Mutating a minibinder against a NUDIX hydrolase

Target, a NUDIX hydrolase from Gammaproteobacteria: MKAIRAKSVCLFRNQGKVLLAECFDPAKNEKYLSPVGGGIEFGERSADAAVREVKEELNAEVHNLKLLDIDENLFFYNGRECHEIVFIYEADFKDESFYQKGMISGAESNGDQFEARWYEVERLTCSGVSVYPGGVLAVL

Starting binder: QIELTPEEERLARAIRPYLSRNNEPDKQRVIRAVIAARRSGEISPAGLRRVVERLAGEMRHNPSLRRSLERVAQ

Backbone model:
Amino acid sequence: MKAIRAKSVCLFRNQGKVLLAECFDPAKNEKYLSPVGGGIEFGERSADAAVREVKEELNAEVHNLKLLDIDENLFFYNGRECHEIVFIYEADFKDESFYQKGMISGAESNGDQFEARWYEVERLTCSGVSVYPGGVLAVL
Amino acid sequence: QIELTPEEERLARAIRPYLSRNNEPDKQRVIRAVIAARRSGEISPAGLRRVVERLAGEMRHNPSLRRSLERVAQ
Repeated sequence: MKAIRAKSVCLFRNQGKVLLAECFDPAKNEKYLSPVGGGIEFGERSADAAVREVKEELNAEVHNLKLLDIDENLFFYNGRECHEIVFIYEADFKDESFYQKGMISGAESNGDQFEARWYEVERLTCSGVSVYPGGVLAVL
Repeated sequence: QIELTPEEERLARAIRPYLSRNNEPDKQRVIRAVIAARRSGEISPAGLRRVVERLAGEMRHNPSLRRSLERVAQ
């Protein structure tokens, strides 16, 4: 049965750069970039999900959360129809050392490893690489 | 009816086919096209607001896309 997912993602910005995770869709053989985040659990507010997902995936504490937008996404991933409502937050890392790392290793709840990197926003919007959800580019 | 410059008309024509299907590839295509037009100086902030207003009917069931375009116009 098809289900609508609610997600929270979190943008971290520093000196014209934004932190994005490197992702891959094997069905499309396509690399894409996405903010760190994940599913909102039953009974959980979207802001709390953003904090929890960043803690789980990057082992990072955050503060100064601000809701930037709510995006509605209809897409295919790995050959399946997907429907998501995505709360897009921005926040700051409490530990300033995260801003000095070129790459931050992360792990999704299913154990999949990923790398997040700082991307120059201006170069990102001119590149051919996809950034999802699509509303992310509009808030940068 | 809102009057558009030739550059604004070209942008409106280029994005219009992708406004009604509320899907991520179409959304990203539209947002990137609008950002590119703004960065080149081809379309002013006010010009983009005119294009968005002209196409508002095409986006009546896609408010998140319209909001994204309005943000780019700011």

Every structure and binding effect described here was predicted by computation, and none was measured.

Mutant 1. Q28W changed a residue in the binder's second helix, where Gln28 lay against target Ser130 and Val131 and hydrogen-bonded to the Val131 backbone. The predicted effect was strongly negative, and the starting design remained the current lead. No reliable pose emerged. Tryptophan was probably too bulky for a site that suited a slimmer, polar side chain.

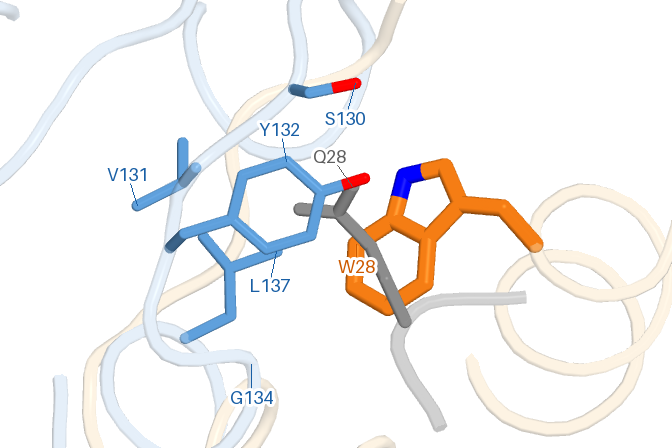
Q28W overlaid on the earlier pose near target Ser130 and Val131, with the old side chain gray, the new one orange and target residues blue. Throughout, dashed lines are the polar contacts of just the one model drawn; some don't hold up in repeat predictions, and the text doesn't count them.

Mutant 2. Q28I came with R67K and R71V in the binder's fourth helix. Gln28 had bonded to target Val131, while both arginines formed salt bridges with target Asp69 and hydrogen bonds to the neighboring strand backbone. By the score, this mutant was far inferior to the current lead. Its placement was uncertain. Isoleucine and valine have no polar side-chain groups, so lost bonds may have mattered, but no single mutation could be blamed.

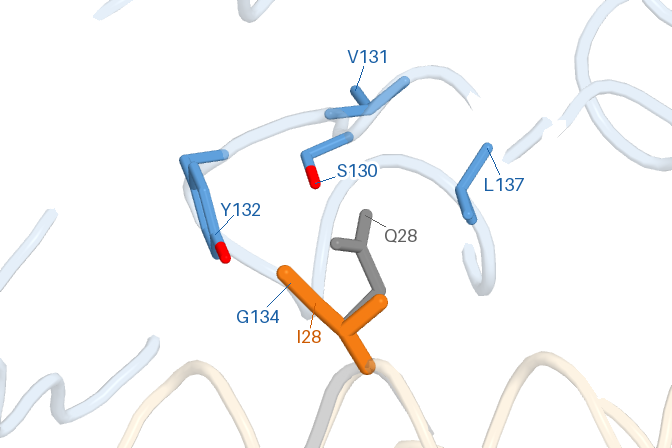
Q28I overlaid on the earlier pose near target Ser130 and Val131.

Mutant 3. Q28N shortened the amide that bonded to target Val131, and R39H replaced an arginine that bonded to target Thr125 and the Glu122 backbone. The predicted effect was positive, and both mutations entered the current lead. Asn28 kept the Val131 bond, whereas His39 only grazed Thr125. Binder Ile31 took over from Ile35 against target Leu137, and binder Ser64 gained a bond to the target's Glu72 backbone. The shorter side chains may have let the helix settle differently.

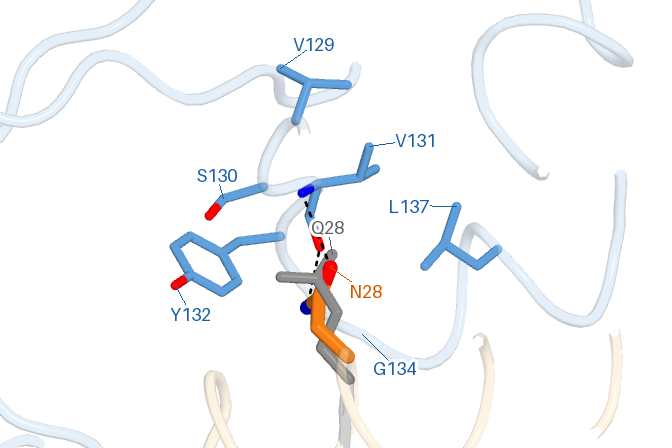
Q28N beside target Ser130, Val131 and Leu137.

Mutant 4. T5S altered a binder loop residue with no stable target contact. R32K replaced an arginine that touched target Leu137 and bonded to the backbone of Leu124, Ser127 and Val129. The pair proved superior by the score and was carried forward. Lys32 kept the Ser127 and Val129 bonds and packed against both Thr125 and Leu137. Its compact charged tip plausibly suited the backbone carbonyls of this loop, although a contribution from T5S could not be excluded.

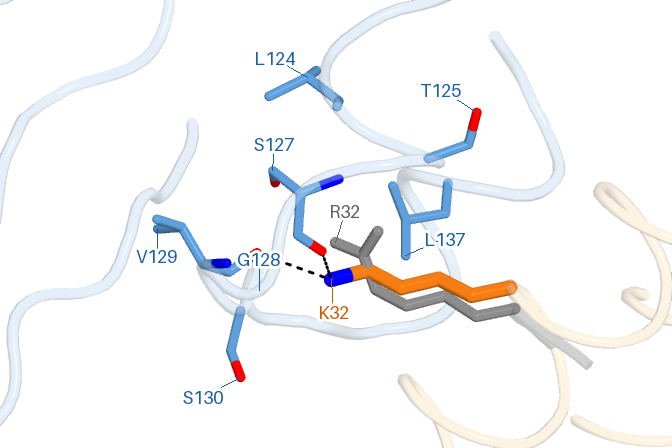
R32K among target Thr125, Ser127, Val129 and Leu137.

Mutant 5. S64E and R67Y changed two binder residues facing a target strand. Ser64 had bonded to target Asp71 and the Glu72 backbone, and Arg67 to Asp69 and the Ile70 backbone. The predicted effect was negative, so neither was kept. Glu64 sat near the like-charged target Glu72, and Tyr67 made no lasting contact. Adding a negative charge while removing a positive one probably suited this acidic strand poorly.

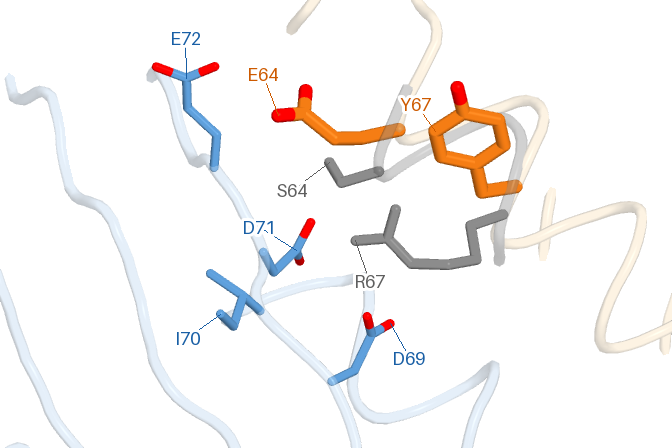
S64E and R67Y beside target Asp69, Ile70, Asp71 and Glu72.

Mutant 6. K32M replaced the binder lysine that packed against target Thr125 and Leu137 and bonded to the Ser127 and Val129 backbone. This mutant scored as far inferior to the current lead and could not be placed with confidence. Methionine is about as long as lysine but lacks its charged, hydrogen-bonding tip. Because the mutation stood alone, it suggested that nonpolar packing was not enough here.

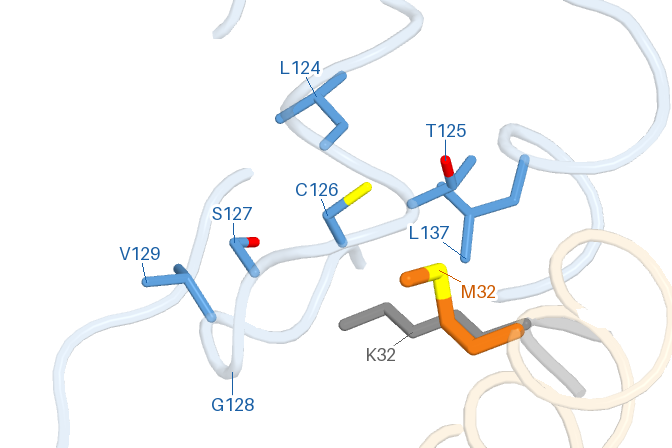
K32M overlaid on the earlier pose near target Thr125, Ser127 and Val129.

Mutant 7. K32S shortened the same loop-binding lysine, and S68E replaced a binder serine that only brushed target Asp69, Gly135 and Ala138. Together they had a large negative predicted effect and were dropped. The model found no dependable pose. Ser32 was probably too short to reach the loop, and Glu68 would have brought negative charge toward the acidic strand.

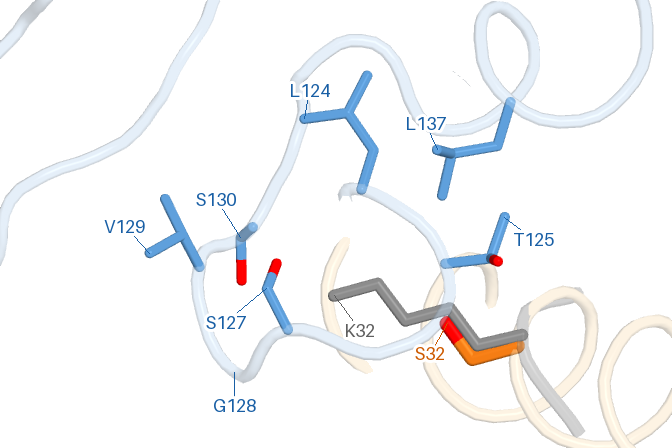
K32S overlaid on the earlier pose near target Ser127, Val129 and Leu137.

Mutant 8. N22Y, E24S and S64R were made together. Binder Asn22 had touched target Leu74, and Ser64 had bonded to Asp71 and Glu72. Binder Glu24 lay against target Phe75, Tyr132 and Pro133 and bonded to Asn73 and the Gly134 backbone, despite the like charge of nearby Asp71. The result was far inferior by the score, leaving the current lead unchanged. With no trustworthy pose, the cause stayed open, though serine could hardly have replaced the many contacts of Glu24.

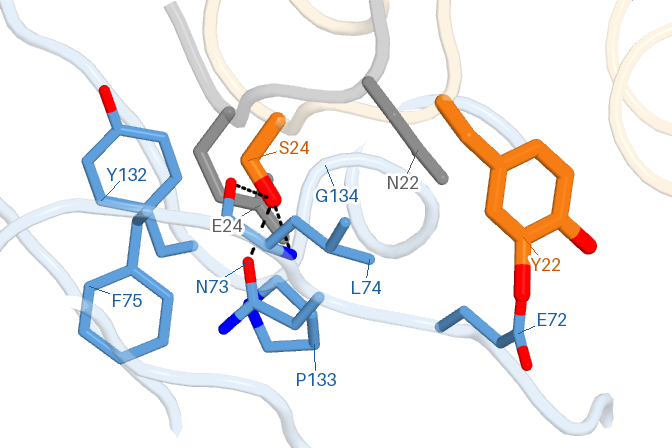
E24S and N22Y near target Asn73, Leu74, Phe75 and Tyr132.

Mutant 9. E24R reversed the charge of the binder residue lying against target Phe75 and Tyr132, and N28L removed the amide bonded to target Val131. The predicted effect was strongly negative, and both were discarded. No convincing complex was obtained. Any attraction between Arg24 and target Asp71 may have been outweighed by the extra bulk or by the lost hydrogen bond at position 28.

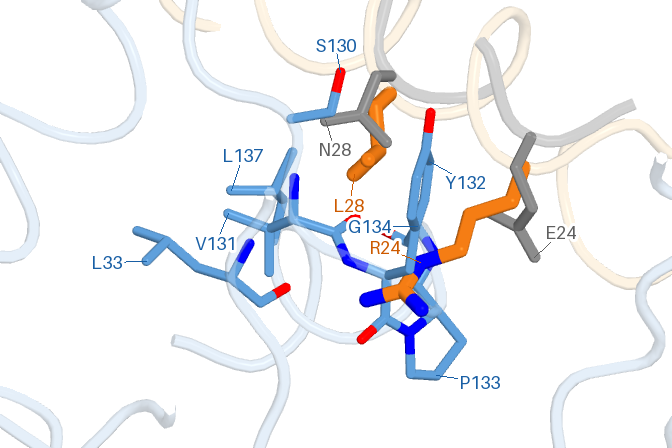
E24R and N28L overlaid on the earlier pose near target Val131 and Tyr132.

Mutant 10. I31L, K32Q and H39R all fell in the binder's second helix. Ile31 had touched target Leu137, Lys32 had held the Ser127 and Val129 backbone, and His39 had grazed Thr125. The current lead stayed, as this combination was inferior by the score. Leu31 still met Leu137, and Arg39 regained the bonds to Glu122 and Thr125, but Gln32 kept only the Val129 bond. The reduced hold of a neutral residue on the loop was a plausible cause.

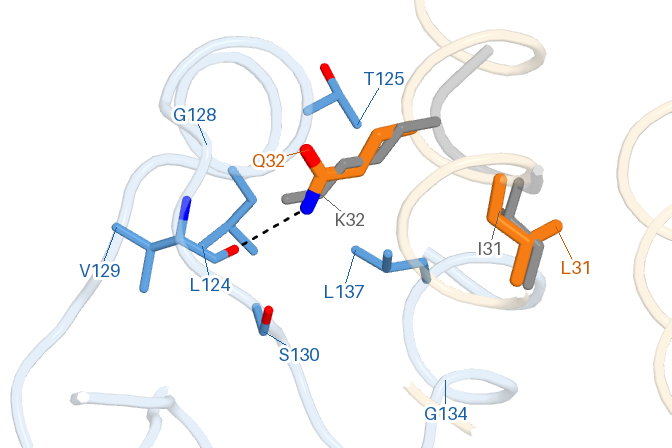
K32Q and I31L near target Thr125, Val129 and Leu137.

Mutant 11. I31L was tried again, now with R21S and S68R. Binder Ile31 had packed against target Leu137, Arg21 had no stable target contact, and Ser68 only skimmed the surface. The predicted effect was positive, and all three joined the current lead. Arg68 formed a salt bridge with target Asp71, bonded to Asn73 and lay across Gly134, Gly135 and Ala138. Leu31 kept its contact, while binder Asn22 left Leu74 and Glu24 moved away from Asp71 and Asn73. The new arginine offered the likeliest explanation, although it was not tested alone.

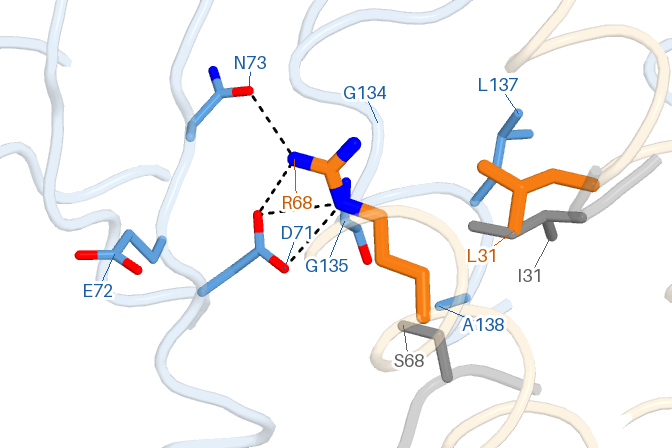
S68R and I31L near target Asp71, Asn73, Leu137 and Ala138.

Mutant 12. N28Q, L31I and R68S restored three starting residues. In the current lead, Asn28 bonded to target Val131, Leu31 touched Leu137, and Arg68 paired with Asp71. The reversions were far inferior by the score and were not retained. Gln28 kept the Val131 bond, but Ile31 shifted to Ala138, Ser68 hardly reached the target, and binder Glu24 again approached Asp71. Trading a salt bridge for a like-charge encounter probably contributed.

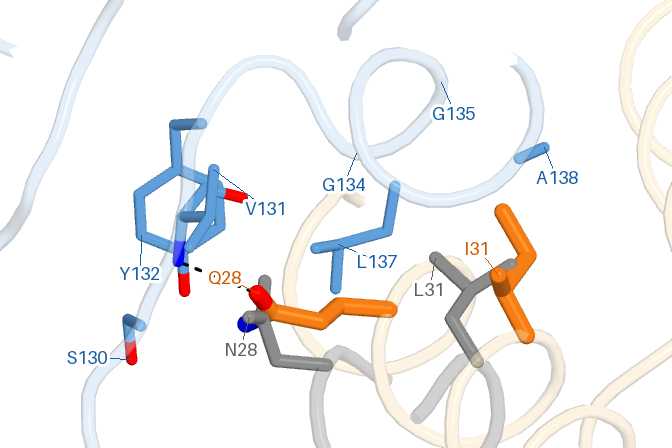
N28Q and L31I near target Val131, Leu137 and Ala138.

Mutant 13. I35L changed only the branching of a binder side chain that rested on target Thr125 and Leu137. Its predicted effect was positive, making this mutant the current lead. Leu35 kept both contacts and added target Leu140. Branching farther from the backbone apparently let it cover more of this nonpolar patch, and leucine also tends to favor helices.

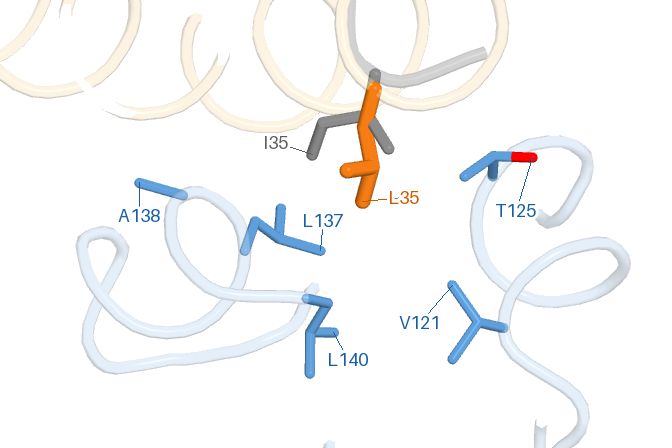
I35L among target Thr125, Leu137 and Leu140.

Mutant 14. D26A and P45A changed residues in the binder's second and third helices, neither of which had a lasting target contact. By the score, the mutant was far inferior, and it was set aside. The alanines made no stable contacts either, but binder Leu35 lost target Leu137, and Arg67 lost a salt bridge to Asp71. The effect seemed indirect, perhaps through the binder's own fold.

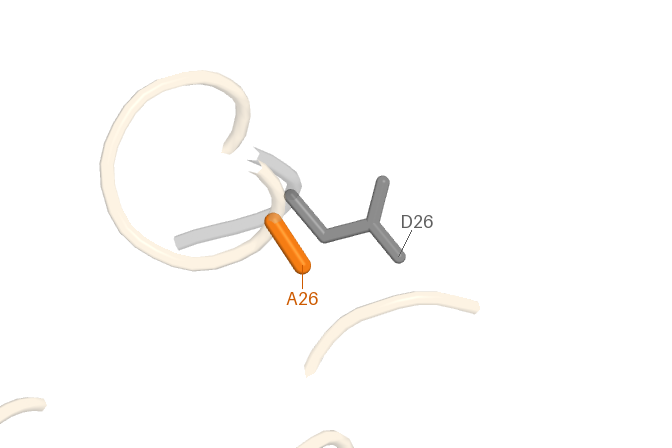
D26A, with no target residue close enough to be drawn.

Mutant 15. K32R replaced the lysine bonded to target Ser127 and Val129, while I43V trimmed a binder loop residue with no steady contact. The predicted effect was large and negative, so the current lead stood. The pose became uncertain. Arginine had been accommodated at position 32 in earlier designs, so either the altered interface suited it less well or I43V disturbed the binder.

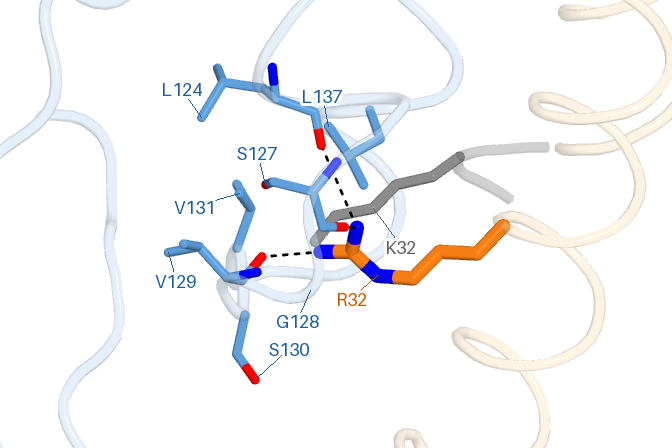
K32R near target Leu124, Ser127 and Val129.

Mutant 16. E24F replaced the binder glutamate resting on target Phe75 and Tyr132, and K32L replaced the lysine bonded to the target's loop. This pair scored as far inferior and was not kept. No reliable placement was found. Like methionine, leucine could not supply the hydrogen bonds of Lys32, so the result said little about Phe24 by itself.

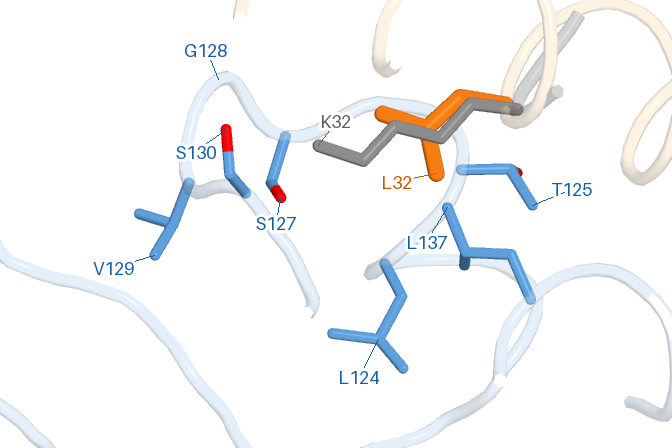
K32L overlaid on the earlier pose near target Ser127, Val129 and Leu137.

Mutant 17. I15M changed a residue in the binder's first helix that had no stable target contact. The predicted effect was negative, and the current lead was retained. Met15 also stayed clear of the target, while binder Asn28 gained a contact with target Leu137 and Leu35 lost one. These small shifts did not clearly explain the result.

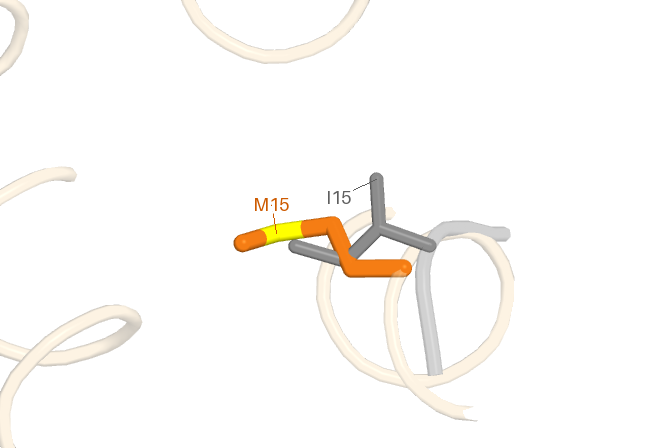
I15M, with no target residue near enough to be shown.

The best design overall was mutant 13, which carried T5S, R21S, Q28N, I31L, R32K, I35L, R39H and S68R. It had a confidently predicted interface and was far superior to the start by the score.

Final binder: QIELSPEEERLARAIRPYLSSNNEPDKNRVLKAVLAARHSGEISPAGLRRVVERLAGEMRHNPSLRRRLERVAQ

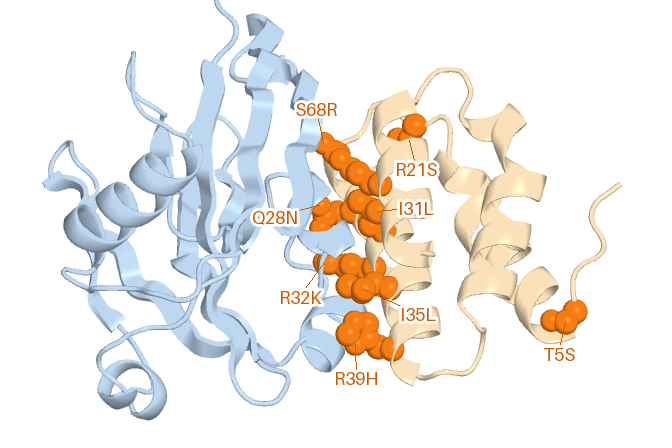
The final complex, with the target pale blue, the binder pale orange and the side chains that differ from the start as orange spheres.

For this target, the predictions favored a binder that combined backbone hydrogen bonds, nonpolar packing and positive charge. In the second helix, they favored a small amide at position 28 for the target's Val131 backbone and lysine at 32 for the Ser127 and Val129 backbone. Leucines at 31 and 35 covered target Leu137, with Leu35 extending to Thr125 and Leu140. Binder Glu24 rested on target Phe75 and Tyr132, and His39 bonded to the Leu140 backbone, though neither was tested alone. In the fourth helix, the predictions favored arginines at 67, 68 and 71 facing target Asp69 and Asp71, with Val72 against Ala138.

They disfavored bulky or nonpolar residues at binder position 28, uncharged residues at 32, and added negative charge near the acidic strand, although much of this evidence came from combined mutations. Changes away from the interface also lowered predicted binding in some mutants, so positions without target contacts could not be assumed free to vary.